Side-chain substitutions in a minibinder against a bacterial DUF3277 family protein

The site on this bacterial DUF3277 family protein mixes nonpolar side chains with charged groups and loop backbone. A binder must cover the nonpolar surface without stripping water from polar groups that it cannot pair. Both the structures and the binding outcomes described here come from computation rather than measurement.

Target sequence: MGQVKTYNAKEVTIACGSHLVTGLADDSFVSMESGGDGITYKYGCDGEIARAVSPNNTLLIKVTLLQTSDSNSFFQKQHNIDMSPGGDGTFPIMVKDMRGGLLAQADQAWVTKPATRVRGKESNNNEWEIQTGEATMEE

Starting design, an 85-residue minibinder: SRRRRRQRIIAKAFIAFLMGDEDKAREIFRELGIPEEEFDELLDELEAEVARREERGDSDDEIRQGIHRLIMSFFEDFFERMERN

Computed backbone of the complex, before any changes:
Amino acid sequence: MGQVKTYNAKEVTIACGSHLVTGLADDSFVSMESGGDGITYKYGCDGEIARAVSPNNTLLIKVTLLQTSDSNSFFQKQHNIDMSPGGDGTFPIMVKDMRGGLLAQADQAWVTKPATRVRGKESNNNEWEIQTGEATMEE
Amino acid sequence: SRRRRRQRIIAKAFIAFLMGDEDKAREIFRELGIPEEEFDELLDELEAEVARREERGDSDDEIRQGIHRLIMSFFEDFFERMERN
Repeated sequence: MGQVKTYNAKEVTIACGSHLVTGLADDSFVSMESGGDGITYKYGCDGEIARAVSPNNTLLIKVTLLQTSDSNSFFQKQHNIDMSPGGDGTFPIMVKDMRGGLLAQADQAWVTKPATRVRGKESNNNEWEIQTGEATMEE
Repeated sequence: SRRRRRQRIIAKAFIAFLMGDEDKAREIFRELGIPEEEFDELLDELEAEVARREERGDSDDEIRQGIHRLIMSFFEDFFERMERN
């Protein structure tokens, strides 16, 4: 079971490879959900329990953009590349909370599916789902 | 890959400058072998760009984009120089 954290759009900066995400929806959120606890248990030959840390720390990041954001084209392009034979649409991602100490980063991330339309208070938005490989989250 | 590594370097530098974390930014540049003079010049350029944009009323997004463009330009030049050697 993962933890979910949601951030106001004005509170975060998101870099995806060479692309700086813009046009975050004012009344929508960036959310990050972690999976797993990263710890497994193994039993020893003498009956002793040994803990092994297996940091399968991945993040599922949801980014809500105004429909007019240039970042929609970026995410769609990366997804299209991934769907192409032999394509590599992955990118490193960094998410920084500008008001706190949070820094989430992963060397590899990818768009999992085409955007989902989401109704905001004053706008229609696109929600993009980004899955990471191994990630770190520091607060 | 080399592409993702370079992209990660740029992103880390950009975040450090945005946060005003000069020590972290200098560490990144030192690890790459970038002379302190080039770092100081870039820092001066970034501070001037922010001041100019704030004076004319640019939004936070516009300021972040300006900073990002300057940092991208610096690293594109840096990586090109490395490839010629």

Binder helix 1 runs from target D88 and D107 past target P92 and M94 to target K96 and M98, while helix 4 meets the target loop bearing S18, L20 and T22. Each trial makes substitutions in the best binder so far, called the template, and is compared with it.

In silico, D60R should lower affinity for the target. Binder D60, in helix 4, has no stable partner, and the arginine only grazes target M98 and R99. The binder shifts, losing the salt bridge from its R3 to target D88 and the contact of its A11 with target M94, which may outweigh gains elsewhere.

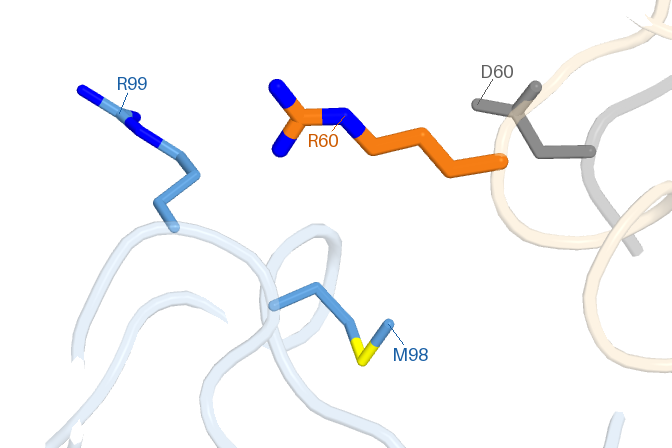
D60R beside target M98 and R99, with the old side chain gray, the new one orange and target residues blue. Dashes in these pictures mark polar contacts in a single prediction; the description keeps to bonds found in a majority of the models.

Applied to this binder, Q7W+R64F is predicted to be strongly detrimental. Binder Q7 rests against target G17 and P92, while binder R64 skims target T13 and L20. The variant cannot be placed reliably. Tryptophan may be too bulky beside the target loops, but its effect is not isolated.

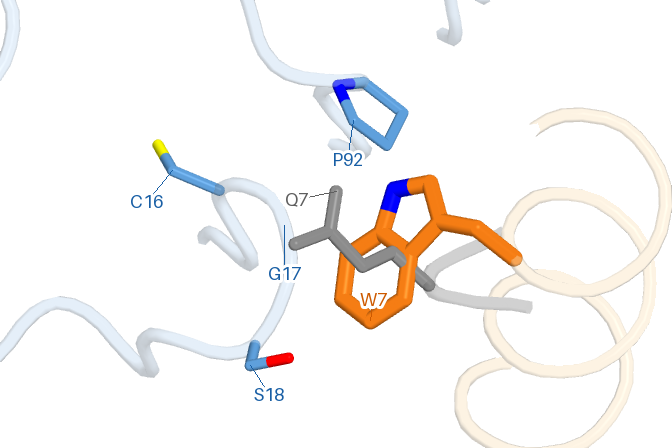
Q7W laid onto the template's pose, with target C16, G17, S18 and P92.

The computed binding verdict for R4L+M19Q is steady, and the template is kept. Binder R4 forms a salt bridge with target D88 and a hydrogen bond to target T90; leucine gives these up and lies against target F91 and Q108. Glutamine retains the methionine's contacts with target K96 and M98. Nonpolar packing may compensate for the lost polar bonds.

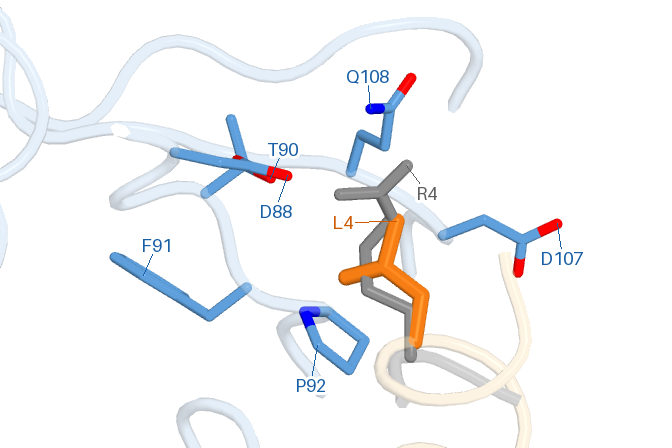
R4L among target D88, T90, F91, P92, D107 and Q108.

The I15E variant is expected to bind far less tightly than the template. Binder I15, in helix 1, lies against target K96, and with glutamate no dependable binding mode emerges. Although a salt bridge to lysine looks plausible, the position probably needs to cover the lysine's hydrocarbon stem, where burying a carboxylate is costly.

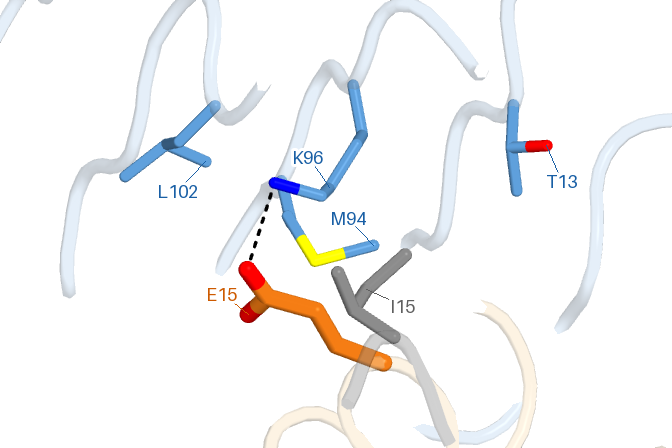
I15E with target T13, M94, K96 and L102.

In silico, D61E+H68V should lower affinity. In helix 4, binder D61 has no persistent contact, whereas H68 leans on target L20. The variant's placement is uncertain. Short, branched valine may reach the leucine poorly and is less suited to a helix, though either substitution could be responsible.

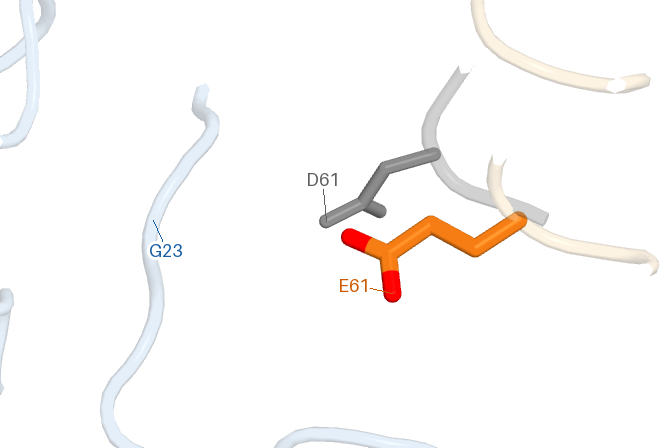
D61E near target G23.

K12N+I15Q is predicted to be highly detrimental to binding. Binder K12 and I15 cover the target strand residues M94 and K96, respectively, and the variant has no trustworthy pose. Two polar amides plausibly make a poorer cover than the hydrocarbon portions of lysine and isoleucine.

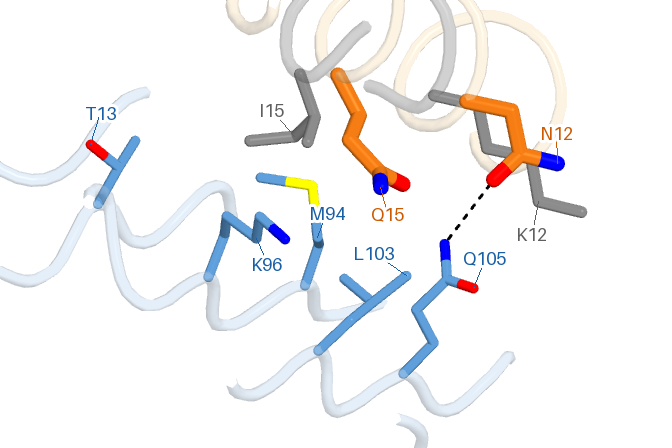
K12N+I15Q with target T13, M94, K96, L103 and Q105.

For K12V+R64M, the modelled verdict is worsened binding. Valine may lack the reach that brings binder K12 to target M94, while methionine replaces an arginine only marginally engaged with the target. The new contacts cannot be assigned, so the cause remains open.

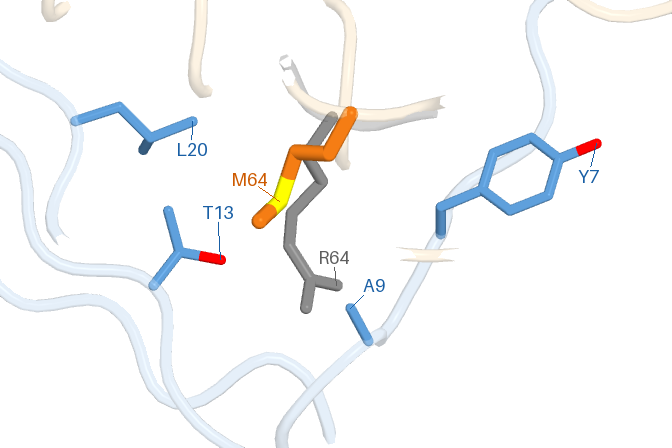
R64M with target Y7, A9, T13 and L20.

The complex with the R4G variant is predicted to be less tight than with the template. Glycine removes the side chain that bonds to target D88 and T90 and touches target P92 and Q108, and no clear pose remains. Unlike leucine, it offers no replacement packing, and it may also loosen helix 1.

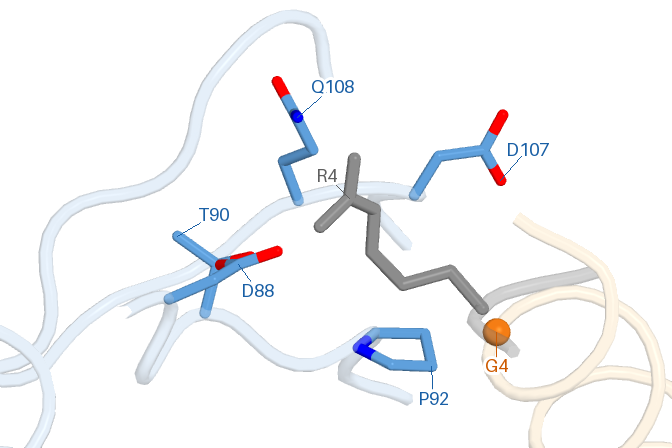
R4G with target D88, T90, P92, D107 and Q108.

In silico, R4S+L18Y should lower affinity sharply. Serine is probably too short to replace binder R4 at target D88 and T90, and tyrosine may crowd the place where binder L18 meets target M98. The variant's geometry is unresolved, and the two effects cannot be separated.

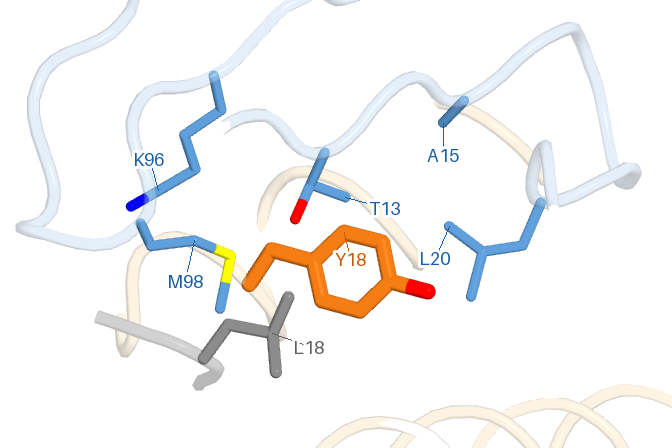
L18Y with target T13, A15, L20, K96 and M98.

Applied to the template, H68N+S73A is predicted to be very detrimental. Binder H68 contacts target L20, while S73, also in helix 4, has no regular partner. This casts suspicion on the shorter asparagine, although there is no reliable model of the variant complex to confirm it.

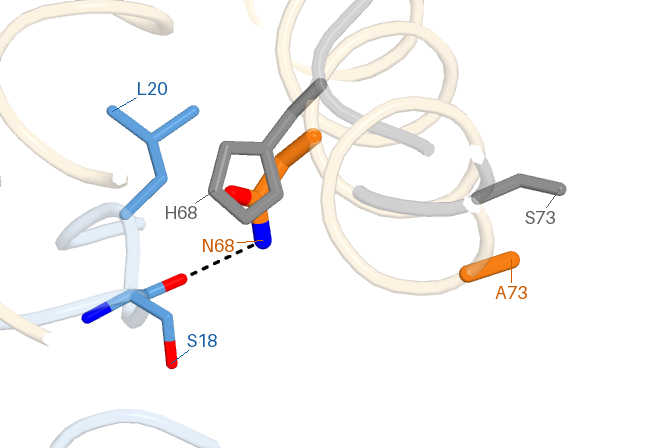
H68N+S73A with target S18 and L20.

The predicted verdict on L18P is greatly worsened binding. Binder L18 sits against target M98, and the proline variant finds no convincing orientation. Proline lacks the backbone amide hydrogen that a helix uses, so it probably distorts helix 1 as well as removing the leucine's contact.

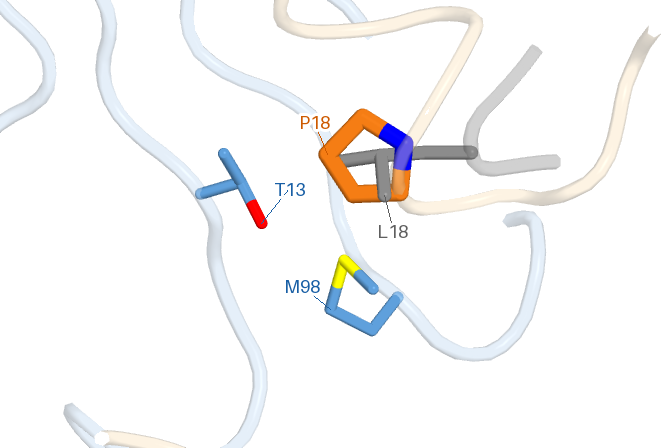
L18P beside target T13 and M98.

The F14N variant is computed to bind less tightly than the template. The ring of binder F14 lies on target L20, whereas asparagine makes no lasting contact. Binder R4 and R8 gain some contacts, but binder L18 leaves target M98 and the R3 salt bridge to target D88 disappears. A large nonpolar group appears to help seat this part of helix 1.

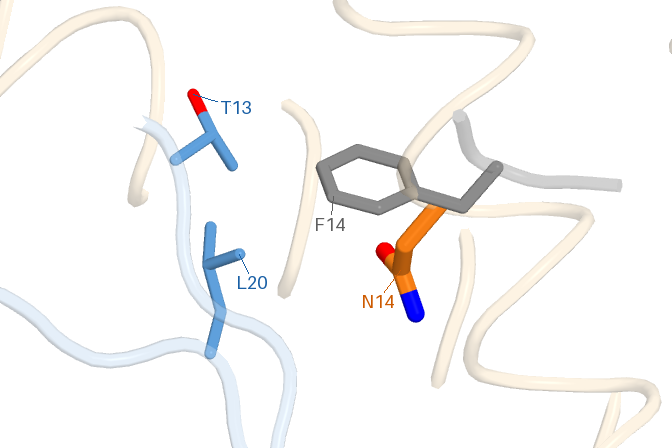
F14N with target T13 and L20.

In silico, I15L+L18K should lower affinity greatly. Binder I15 and L18 cover target K96 and M98, and the variant cannot be positioned with confidence. Lysine may bring an unfavorable positive charge near target K96, although the changed branching at binder position 15 could also matter.

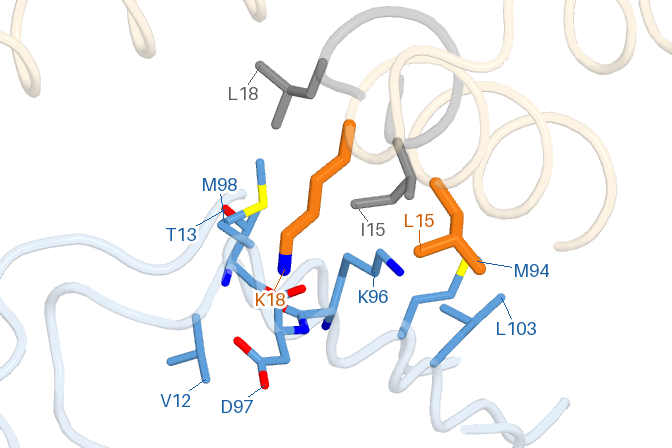
I15L+L18K laid onto the template's pose, with target T13, M94, K96, D97 and M98.

Applied to this binder, R3K+A11M is predicted to be beneficial for binding. Binder A11 touches only target M94, but methionine extends across target A15, G17, P92, I93 and M94. Lysine at binder position 3 forfeits the salt bridge to target D88 and finds no other steady partner. Filling a largely nonpolar space with flexible methionine is the likelier source of the gain, though it is not tested alone. This variant becomes the template.

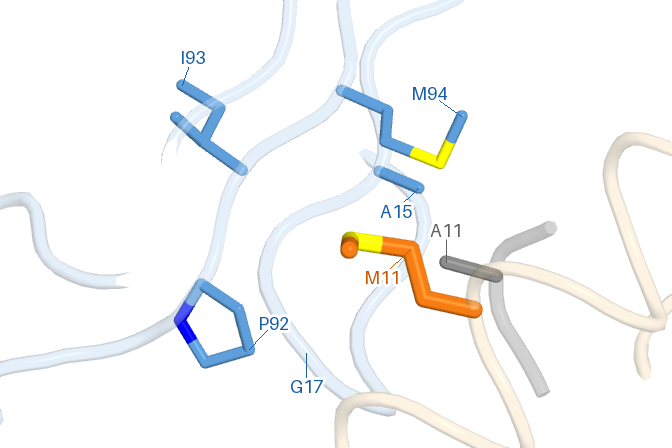
A11M with target A15, G17, P92, I93 and M94.

The computed binding verdict for R64E is steady, so the template keeps its arginine. Binder R64 only brushes target T13 and L20, whereas glutamate rests on both and forms a hydrogen bond to the threonine. The binder also shifts, which may offset the added contacts.

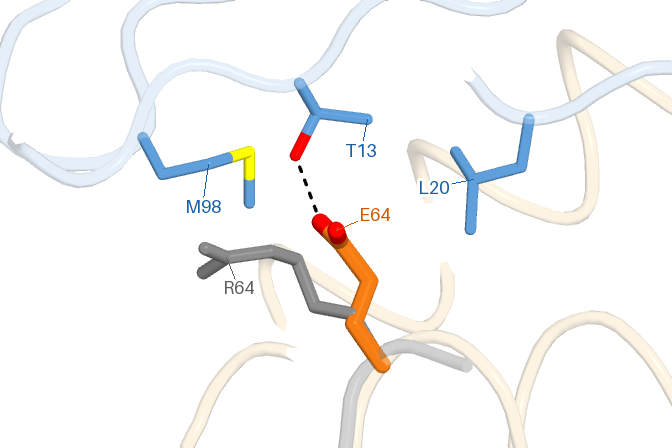
R64E with target T13, L20 and M98.

The H68E variant is expected to bind more tightly than the template. Glutamate keeps the histidine's contact with target L20 and adds a hydrogen bond to that residue's backbone, plausibly because a carboxylate is a good acceptor for an exposed loop amide. Binder M11, F14 and L18 gain contacts with target C16, S18 and L20, respectively, while a few others lapse, including that of binder Q65 with target T22. H68E is carried forward.

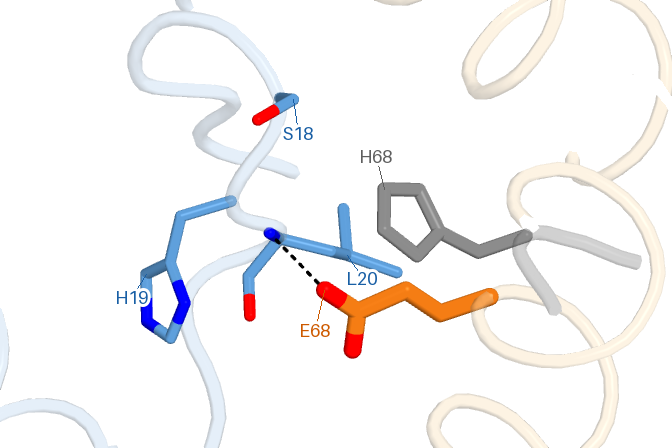
H68E with target S18, H19 and L20.

In silico, R64A+M72T should raise affinity for the target. In the current template, binder R64 forms a hydrogen bond to target T13 and binder M72 lies against target S18. Alanine merely skims target L20, and threonine scarcely reaches target S18, but binder I63 now meets target Y7. Smaller side chains may let helix 4 settle better, although the contacts do not fully explain the gain and neither substitution is isolated. Both are retained.

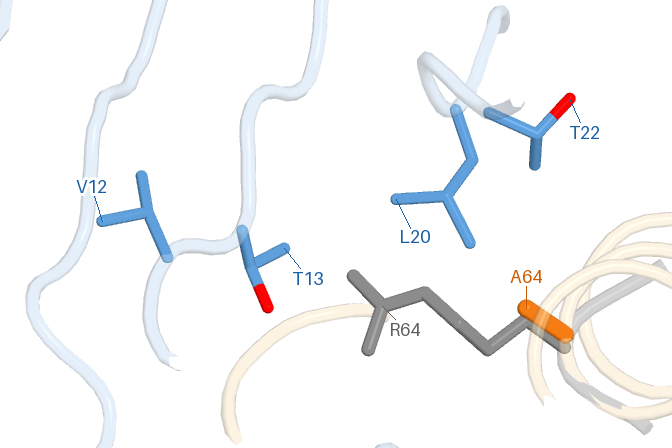
R64A with target V12, T13, L20 and T22.

The best design overall carries R3K+A11M+R64A+H68E+M72T. It is predicted to bind far better than the starting design, and its interface is modelled with confidence.

Final design: SRKRRRQRIIMKAFIAFLMGDEDKAREIFRELGIPEEEFDELLDELEAEVARREERGDSDDEIAQGIERLITSFFEDFFERMERN

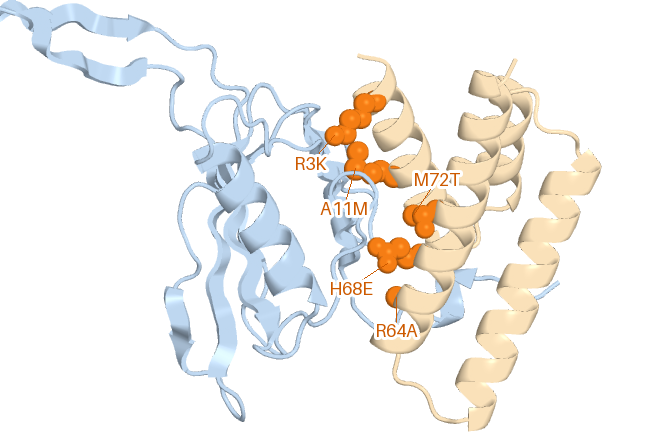
The whole final complex, with the target pale blue, the binder pale orange and the side chains that differ from the start as orange spheres.

The predictions favor a binder whose helix 1 presents a continuous nonpolar face: methionine at position 11 between target A15, P92 and M94, phenylalanine at 14 and leucine at 18 on target L20, and isoleucine at 15 over target M94 and K96. Longer polar side chains border this face, with binder Q7 at target G17 and P92, binder R8 paired with target D107, and binder K12 on target M94. Binder position 4 appears to need a sizeable side chain, either arginine or leucine. On helix 4, the predictions favor glutamate at 68 to bond with the backbone of target L20, together with the small pair of alanine at 64 and threonine at 72. They disfavor glycine at binder position 4, asparagine at 14, glutamate at 15, proline at 18 and arginine at 60. Tryptophan at 7, shorter residues at 12, lysine or tyrosine at 18, and valine or asparagine at 68 also look unfavorable, though each is tested only alongside another substitution.